Q: The target is a PAS domain-containing protein from Denitrovibrio, possibly a single domain of it: MDDVCGAMVQMDLDGRIISWNQSAENILGFKEEEVLGINGVQNIFVNNVGDEDMLDVAKTGEVYYSFESYVRNSNGEMQPVALVTSPISDEEGTVTGVTILISNILLI

The starting binder is a nanobody: EVQLVESGGGLVQAGGSLRLFCAASGFTSDYLFIAWLRQAPGKRREWVALIQKDGKTKYADSVKDRFTISRDNAKNTVSLQMNSLKPEDTAIYFCARLDSLGRVLWGQGTQVTVSS

Computed backbone of the complex, before any changes:
């Protein structure tokens, strides 16, 4: 387990959580077993509405930066964060999901 | 070991200008963005400007059109040009780097004081 990494979450293109590292647990309070398979867009990344959806941008192969975003933590609170979303591609270059880096660097 | 070192701070009268510099040392170039943040006495730290690896820039509303972030890749430096300074801009200014593993590297800060 690598505690030197920042908070990183992976989701498929339907928004289901497929990985949740220790730093994500530390920052947001959910254990991995509590969130695997849960729809992250509906439950955690809930303020990402409108035209600039992180999943829609990832489908184009681009990195998405959101610097005044909010995520829902285990206490039900909306927590301010910076998000950097990178596409995950299969062997043929087709986007299949996203890696989301979650940071409080800009708001603490 | 990589370090960020800020410079260029000082005392300036309102309406004046300063240019801050952030120099990086070390061997890593794998970052997502480099940002300037600031912290005034008794207040929380707030972001000011950032530059993404691809060169795109973003600014906090309070400094938009007055501050310009730029990068010199040959010198491994990022600078912040601050124009039309106001007393409200008085703060310690920090340079920070977010890498692709989510790790944050901070500088030690440089004081900017804007007198009225």
């Amino acid at each position: 387990m690598d505690d030197v990494c920042g908070a990183m979450v992976q989701m498929d293109l339907d928004g289901r959580i497929i990985s949740w590292n220790q730093s994500a647990e530390n920052i947001l309070g959910f254990k991995e077993e509590e969130v695997l398979g849960i729809n992250g867009v509906q439950n955690i990344f809930v303020n990402n509405v409108g035209d600039e959806d992180m999943l829609d941008v990832a489908k184009t192969g681009e990195v998405y930066y959101s610097f005044e975003s909010y995520v829902r933590n285990s206490n039900g609170e909306m927590q301010p964060v910076a998000l950097v979303t990178s596409p995950i591609s299969d062997e043929e270059g087709t986007v299949t999901g996203v890696t989301i880096l979650i940071s409080n660097i800009l708001l603490i | 070991e990589v370090q960020l070192v800020e410079s260029g701070g000082g005392l300036v009268q309102a309406g004046g200008s300063l240019r801050l510099f952030c120099a990086a040392s070390g061997f890593t170039s794998d970052y997502l963005f480099i940002a300037w943040l600031r912290q005034a006495p008794g207040k929380r730290r707030e972001w000011v400007a950032l530059i993404q690896k691809d060169g795109k820039t973003k600014y906090a509303d309070s400094v938009k059109d007055r501050f310009t972030i730029s990068r010199d890749n040959a010198k491994n430096t990022v600078s912040l040009q601050m124009n039309s300074l106001k007393p409200e801009d008085t703060a310690i200014y920090f340079c920070a780097r977010l890498d692709s593993l989510g790790r944050v590297l901070w500088g030690q800060g440089t004081q900017v004081t804007v007198s009225s």

Where do they meet?

A: Numbering each chain sequentially, the site spans target strand residues, including Y65, V84 and L101, and loop residues, including V4 to A7, F67, E68, I105 and L106. The nanobody covers this largely hydrophobic surface with all three CDRs and part of its framework. The structures here are predictions, and every effect on binding comes from a calculation on the interface rather than from an experiment.

Q: What does S100F do in the binder's CDR3?

A: The modelled interaction is essentially unchanged. Serine only grazes target M8 and L101, and phenylalanine does the same, so the ring finds little to bury itself against. The starting design remains the current lead.

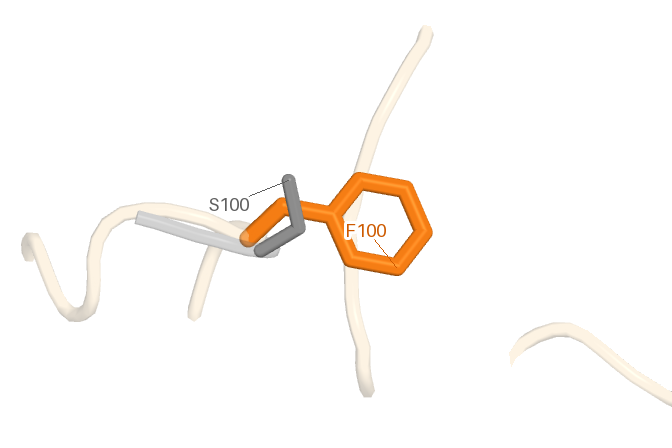
S100F, with no target residue near enough to draw; close-ups show old side chains in gray, new ones in orange and target residues in blue. These views use one predicted model apiece and draw its polar contacts as dashes; the text counts only contacts that most of the models share.

Q: And L32V/F33L in CDR1, together with G102N in CDR3?

A: The modelled interaction gets much weaker, and the mutant cannot be placed reliably on the target. In the lead, binder L32 rests on target V84 and hydrogen-bonds through its backbone to Y65, while binder F33 lies against target F67 and L106. Shrinking both may leave gaps, though replacing G102, which skims target G6 and L101, could also contribute.

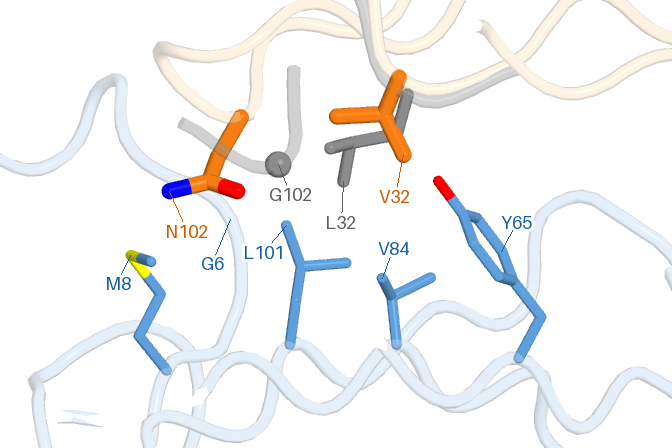
G102N and L32V, laid onto the earlier pose, with target G6, M8, Y65, V84 and L101.

Q: How does K58M/G102K fare?

A: This gives a far weaker modelled interaction, with no dependable binding geometry. Binder K58 in CDR2 lies along target F67; methionine keeps a long chain but removes the charge. Lysine at 102 puts bulk where there was no side chain. Either could be responsible.

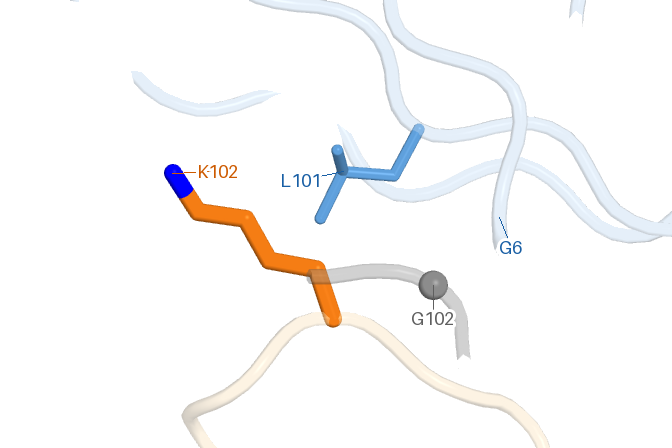
G102K with target G6 and L101.

Q: What about the aromatic set L32F/F33Y/V104Y?

A: The modelled interaction weakens sharply, and the pose becomes uncertain. All three binder positions already touch the target: L32 at V84, F33 at F67 and L106, and CDR3's V104 at I105. Enlarging them together may crowd the interface.

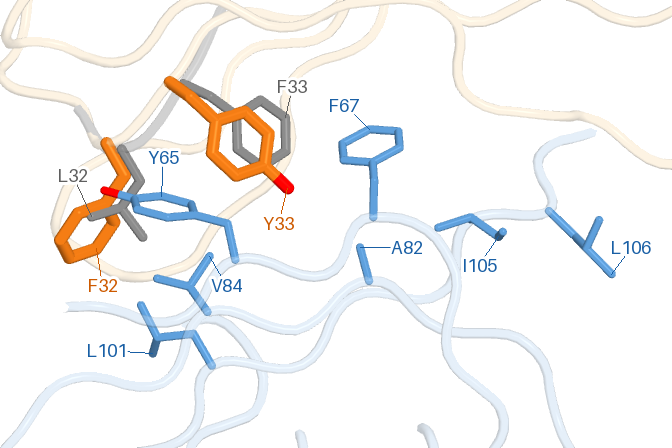
F33Y and L32F with target Y65, F67, V84, I105 and L106.

Q: What happens with L32R alone?

A: That single mutation makes the modelled interaction much weaker and leaves no convincing pose. Leucine offers target V84 a nonpolar partner, whereas arginine brings a charge that is probably costly to bury there.

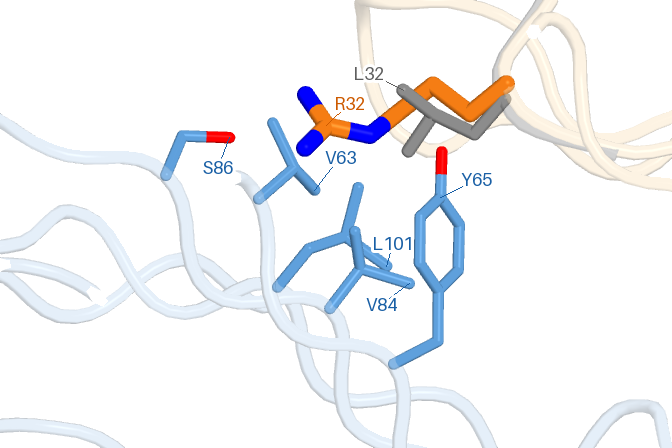
L32R, laid onto the earlier pose, with target V63, Y65, V84, S86 and L101.

Q: And L98F/G102T, both in CDR3?

A: The modelled interaction is far weaker, and the binder's placement is unresolved. Binder L98 leans on target L101, where a rigid ring may not fit, and threonine allows fewer backbone shapes than glycine. The two effects cannot be separated, and the starting design still leads.

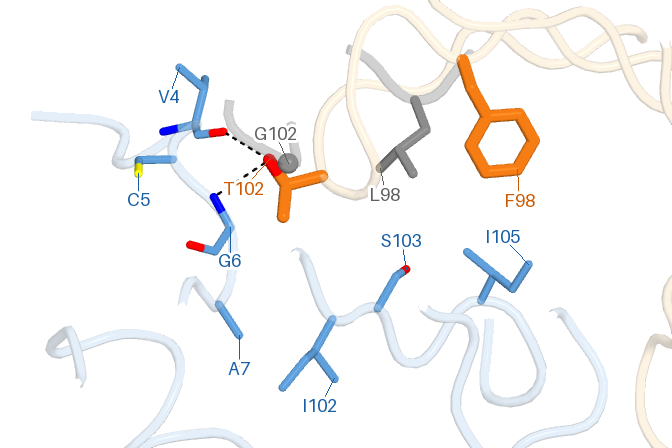
G102T and L98F with target V4, C5, G6, A7, S103 and I105.

Q: What does F33W do?

A: The modelled interaction gets stronger. Tryptophan keeps the contact with target F67 and trades target L106 for I105. Elsewhere, framework W47 picks up target E68, while binder L98 leaves target L101. A broad aromatic face plausibly suits this hydrophobic patch, although the gain may owe something to those other shifts. This mutant becomes the current lead.

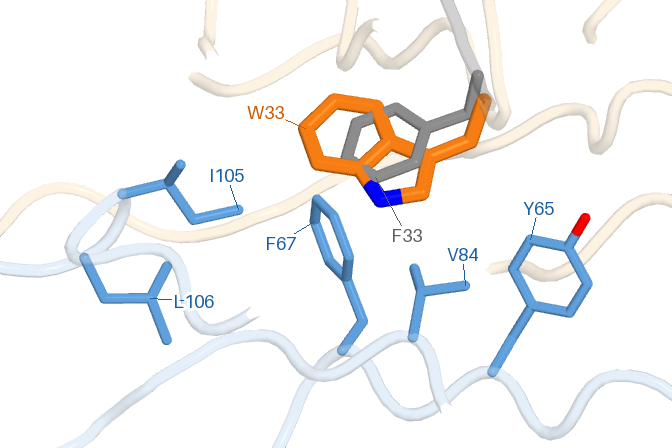
F33W with target Y65, F67, V84, I105 and L106.

Q: On that lead, how does Q52D do in CDR2?

A: A much weaker modelled interaction results, without a trustworthy pose. Binder Q52 rests against target Y65. Aspartate is shorter and negatively charged, so it may both fall short of that ring and sit poorly against an acidic target.

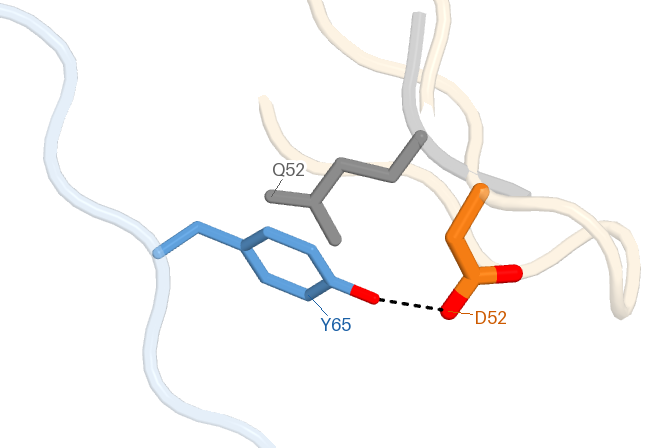
Q52D with target Y65.

Q: And W33V/R103W?

A: The modelled interaction becomes far weaker, and no clear arrangement emerges. Valine probably cannot fill the space that binder W33 occupies against target F67 and I105. But binder R103 in CDR3, which touches target C5, also trades its flexibility and charge for a bulky ring, so the cause is ambiguous.

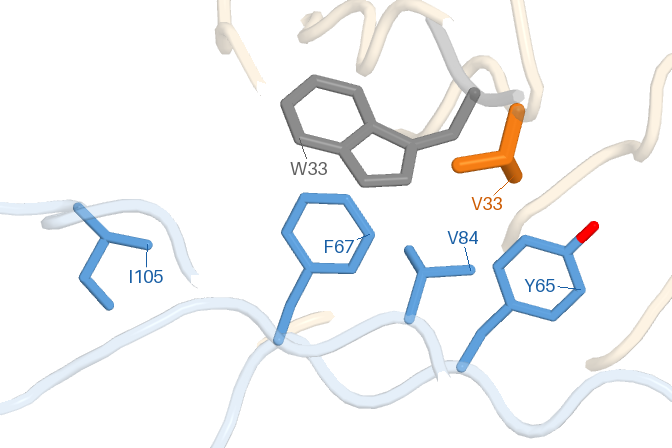
W33V with target Y65, F67, V84 and I105.

Q: What comes of W33F/Q52R/K53E?

A: Together they strengthen the modelled interaction. The restored binder F33 meets target F67 and I105, as tryptophan did. Binder R52 spans target Y65 and F67, where glutamine reached only Y65; arginine's long chain and flat, charged tip generally suit aromatic rings. Binder K53 only brushed Y65, and E53 has no lasting contact.

Binder W47, A96 and L98 also gain contacts with target L106, I105 and S103, respectively, while W47 loses a hydrogen bond to target E68 and L98 leaves target V84. This comparison cannot apportion the gain. The new lead differs from the start by Q52R/K53E.

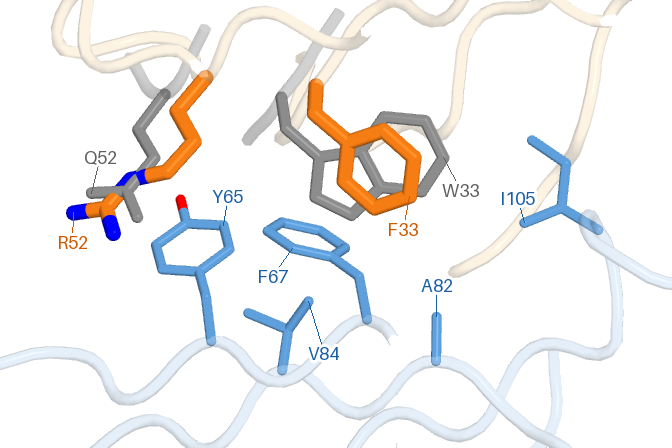
W33F and Q52R with target Y65, F67, A82, V84 and I105.

Q: How about F33N/L101I/G102K?

A: The modelled interaction gets far weaker, with no settled pose. Asparagine puts a small polar group where binder F33 met target F67 and I105. Binder L101 touches target C5 and forms a backbone-to-backbone hydrogen bond with target G6, which isoleucine's branching or the neighboring lysine might disturb. Any of the three could matter.

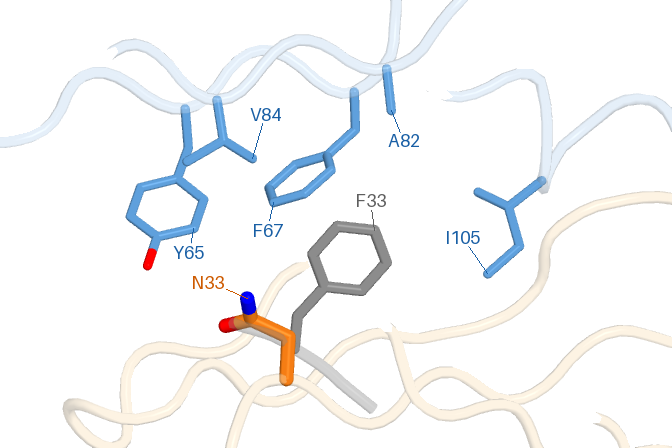
F33N, laid onto the earlier pose, with target Y65, F67, A82, V84 and I105.

Q: And L32K/R103E/V104Y?

A: Here the modelled interaction is much weaker, and the complex cannot be predicted with confidence. Lysine brings charge toward target V84, as L32R did. Binder R103 lies against target D3 and V4, so glutamate may be repelled by D3, and tyrosine at 104 may crowd target I105. These remain untested individually.

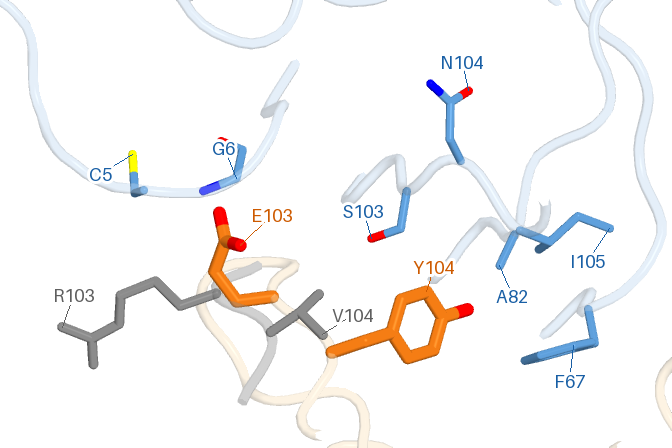
V104Y and R103E with target C5, G6, F67, S103 and I105.

Q: What does F33L/R52Q/S100Y give?

A: It greatly weakens the modelled interaction and leaves the binder's position in doubt. Binder F33 loses its ring and R52 its charge, both beside target F67. Position 100 hardly reaches target L101 and tolerated phenylalanine earlier, so tyrosine there seems the least likely cause.

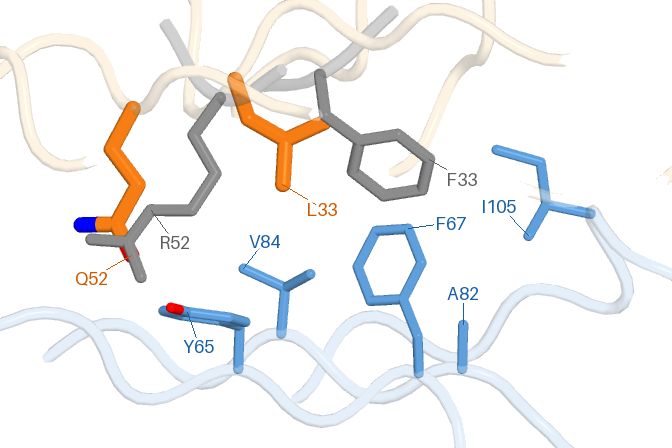
F33L and R52Q with target Y65, F67, A82, V84 and I105.

Q: And R52Q by itself?

A: The modelled interaction is far weaker, although the binder still adopts a defined pose. Glutamine touches target Y65 and F67 just as arginine does, so the contacts do not explain the loss. The comparison does show that this lead depends on R52. Its positive charge, perhaps interacting with the rings, would fit both this result and Q52D. The lead keeps arginine.

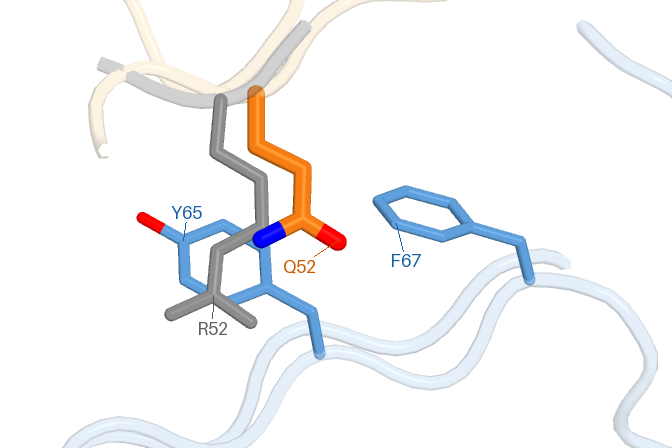
R52Q with target Y65 and F67.

Q: What about L32M/V104T?

A: The modelled interaction gets much stronger. In the lead, binder L32 touches only target V84. M32 keeps that contact, adds one with target Y65 and restores the backbone hydrogen bond to Y65 seen in the starting design. Binder F33 now reaches target V84 too, though binder W47 loses target E68. Binder T104 meets target I105 as valine did.

Methionine's flexible, nonpolar chain may settle CDR1 more snugly, but threonine's share is unknown. Both mutations carry forward in the new lead.

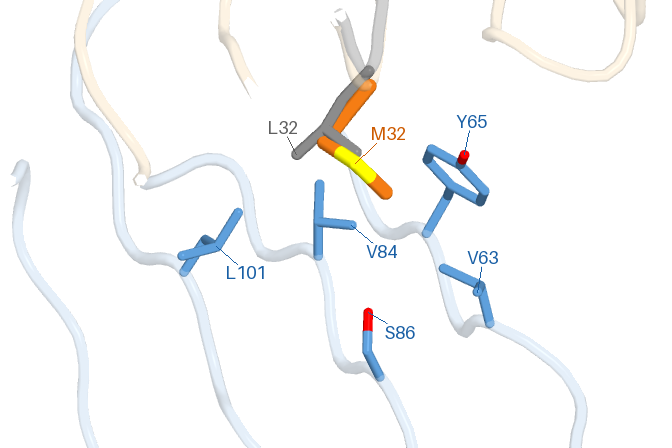
L32M with target V63, Y65, V84, S86 and L101.

Q: How does M32L/R52Q compare with that?

A: These reversions make the modelled interaction much weaker. Binder L32 keeps target V84 but loses both the contact with Y65 and the hydrogen bond. Binder F33 and R103 lose target V84 and C5, respectively, while binder K58 gains target F67. Binder Q52 still touches both rings. Since R52Q alone was already costly, this does not isolate methionine's contribution, and the lead stays.

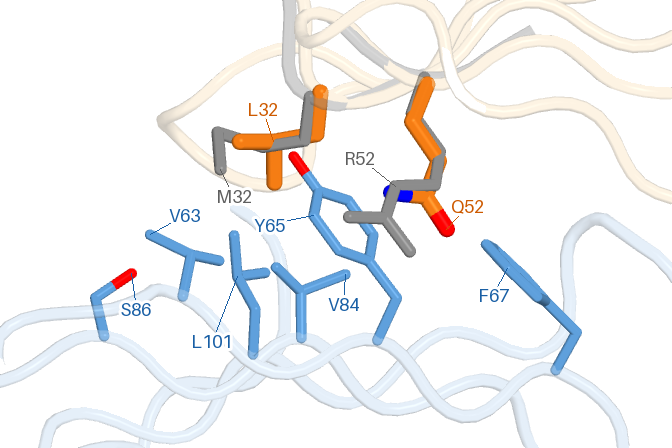
M32L and R52Q with target V63, Y65, F67, V84, S86 and L101.

Q: Which design comes out best overall?

A: The one carrying L32M/Q52R/K53E/V104T. Its modelled interaction is far stronger than the starting design's, and its interface is confidently predicted.

Its sequence is: EVQLVESGGGLVQAGGSLRLFCAASGFTSDYMFIAWLRQAPGKRREWVALIREDGKTKYADSVKDRFTISRDNAKNTVSLQMNSLKPEDTAIYFCARLDSLGRTLWGQGTQVTVSS

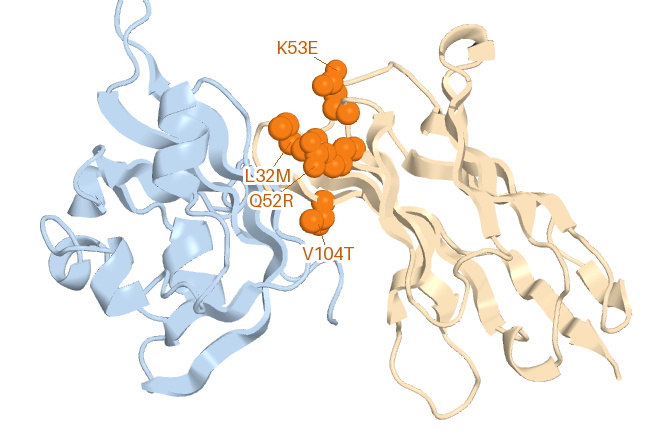
The final complex, with the target pale blue, the binder pale orange and side chains that differ from the start as orange spheres.

Q: So what does this target want from a binder?

A: The predictions favor close coverage of target Y65, F67 and V84. At binder position 32 that means a flexible nonpolar side chain, methionine in the best design. Position 33 favors phenylalanine or tryptophan, and position 52 favors arginine across the two target rings. Binder L50 adds to the cover on F67, and binder K58 forms a salt bridge with target E68.

Nearby, binder A96, T104 and W106 surround target I105, while framework L37 and W47 meet target L106. Binder L98 touches target S103, binder L101 hydrogen-bonds to the backbone of target G6, and binder R103 lies along target V4 and C5. Binder positions 53 and 100 make little direct contact.

The clearest things to avoid, from single mutations, are arginine at binder position 32 and aspartate or glutamine in place of arginine at 52. Smaller side chains at 33, tyrosine at 104 and replacements for G102 or R103 appear only in combinations with much weaker predicted binding, so they call for caution but are not individually ruled out.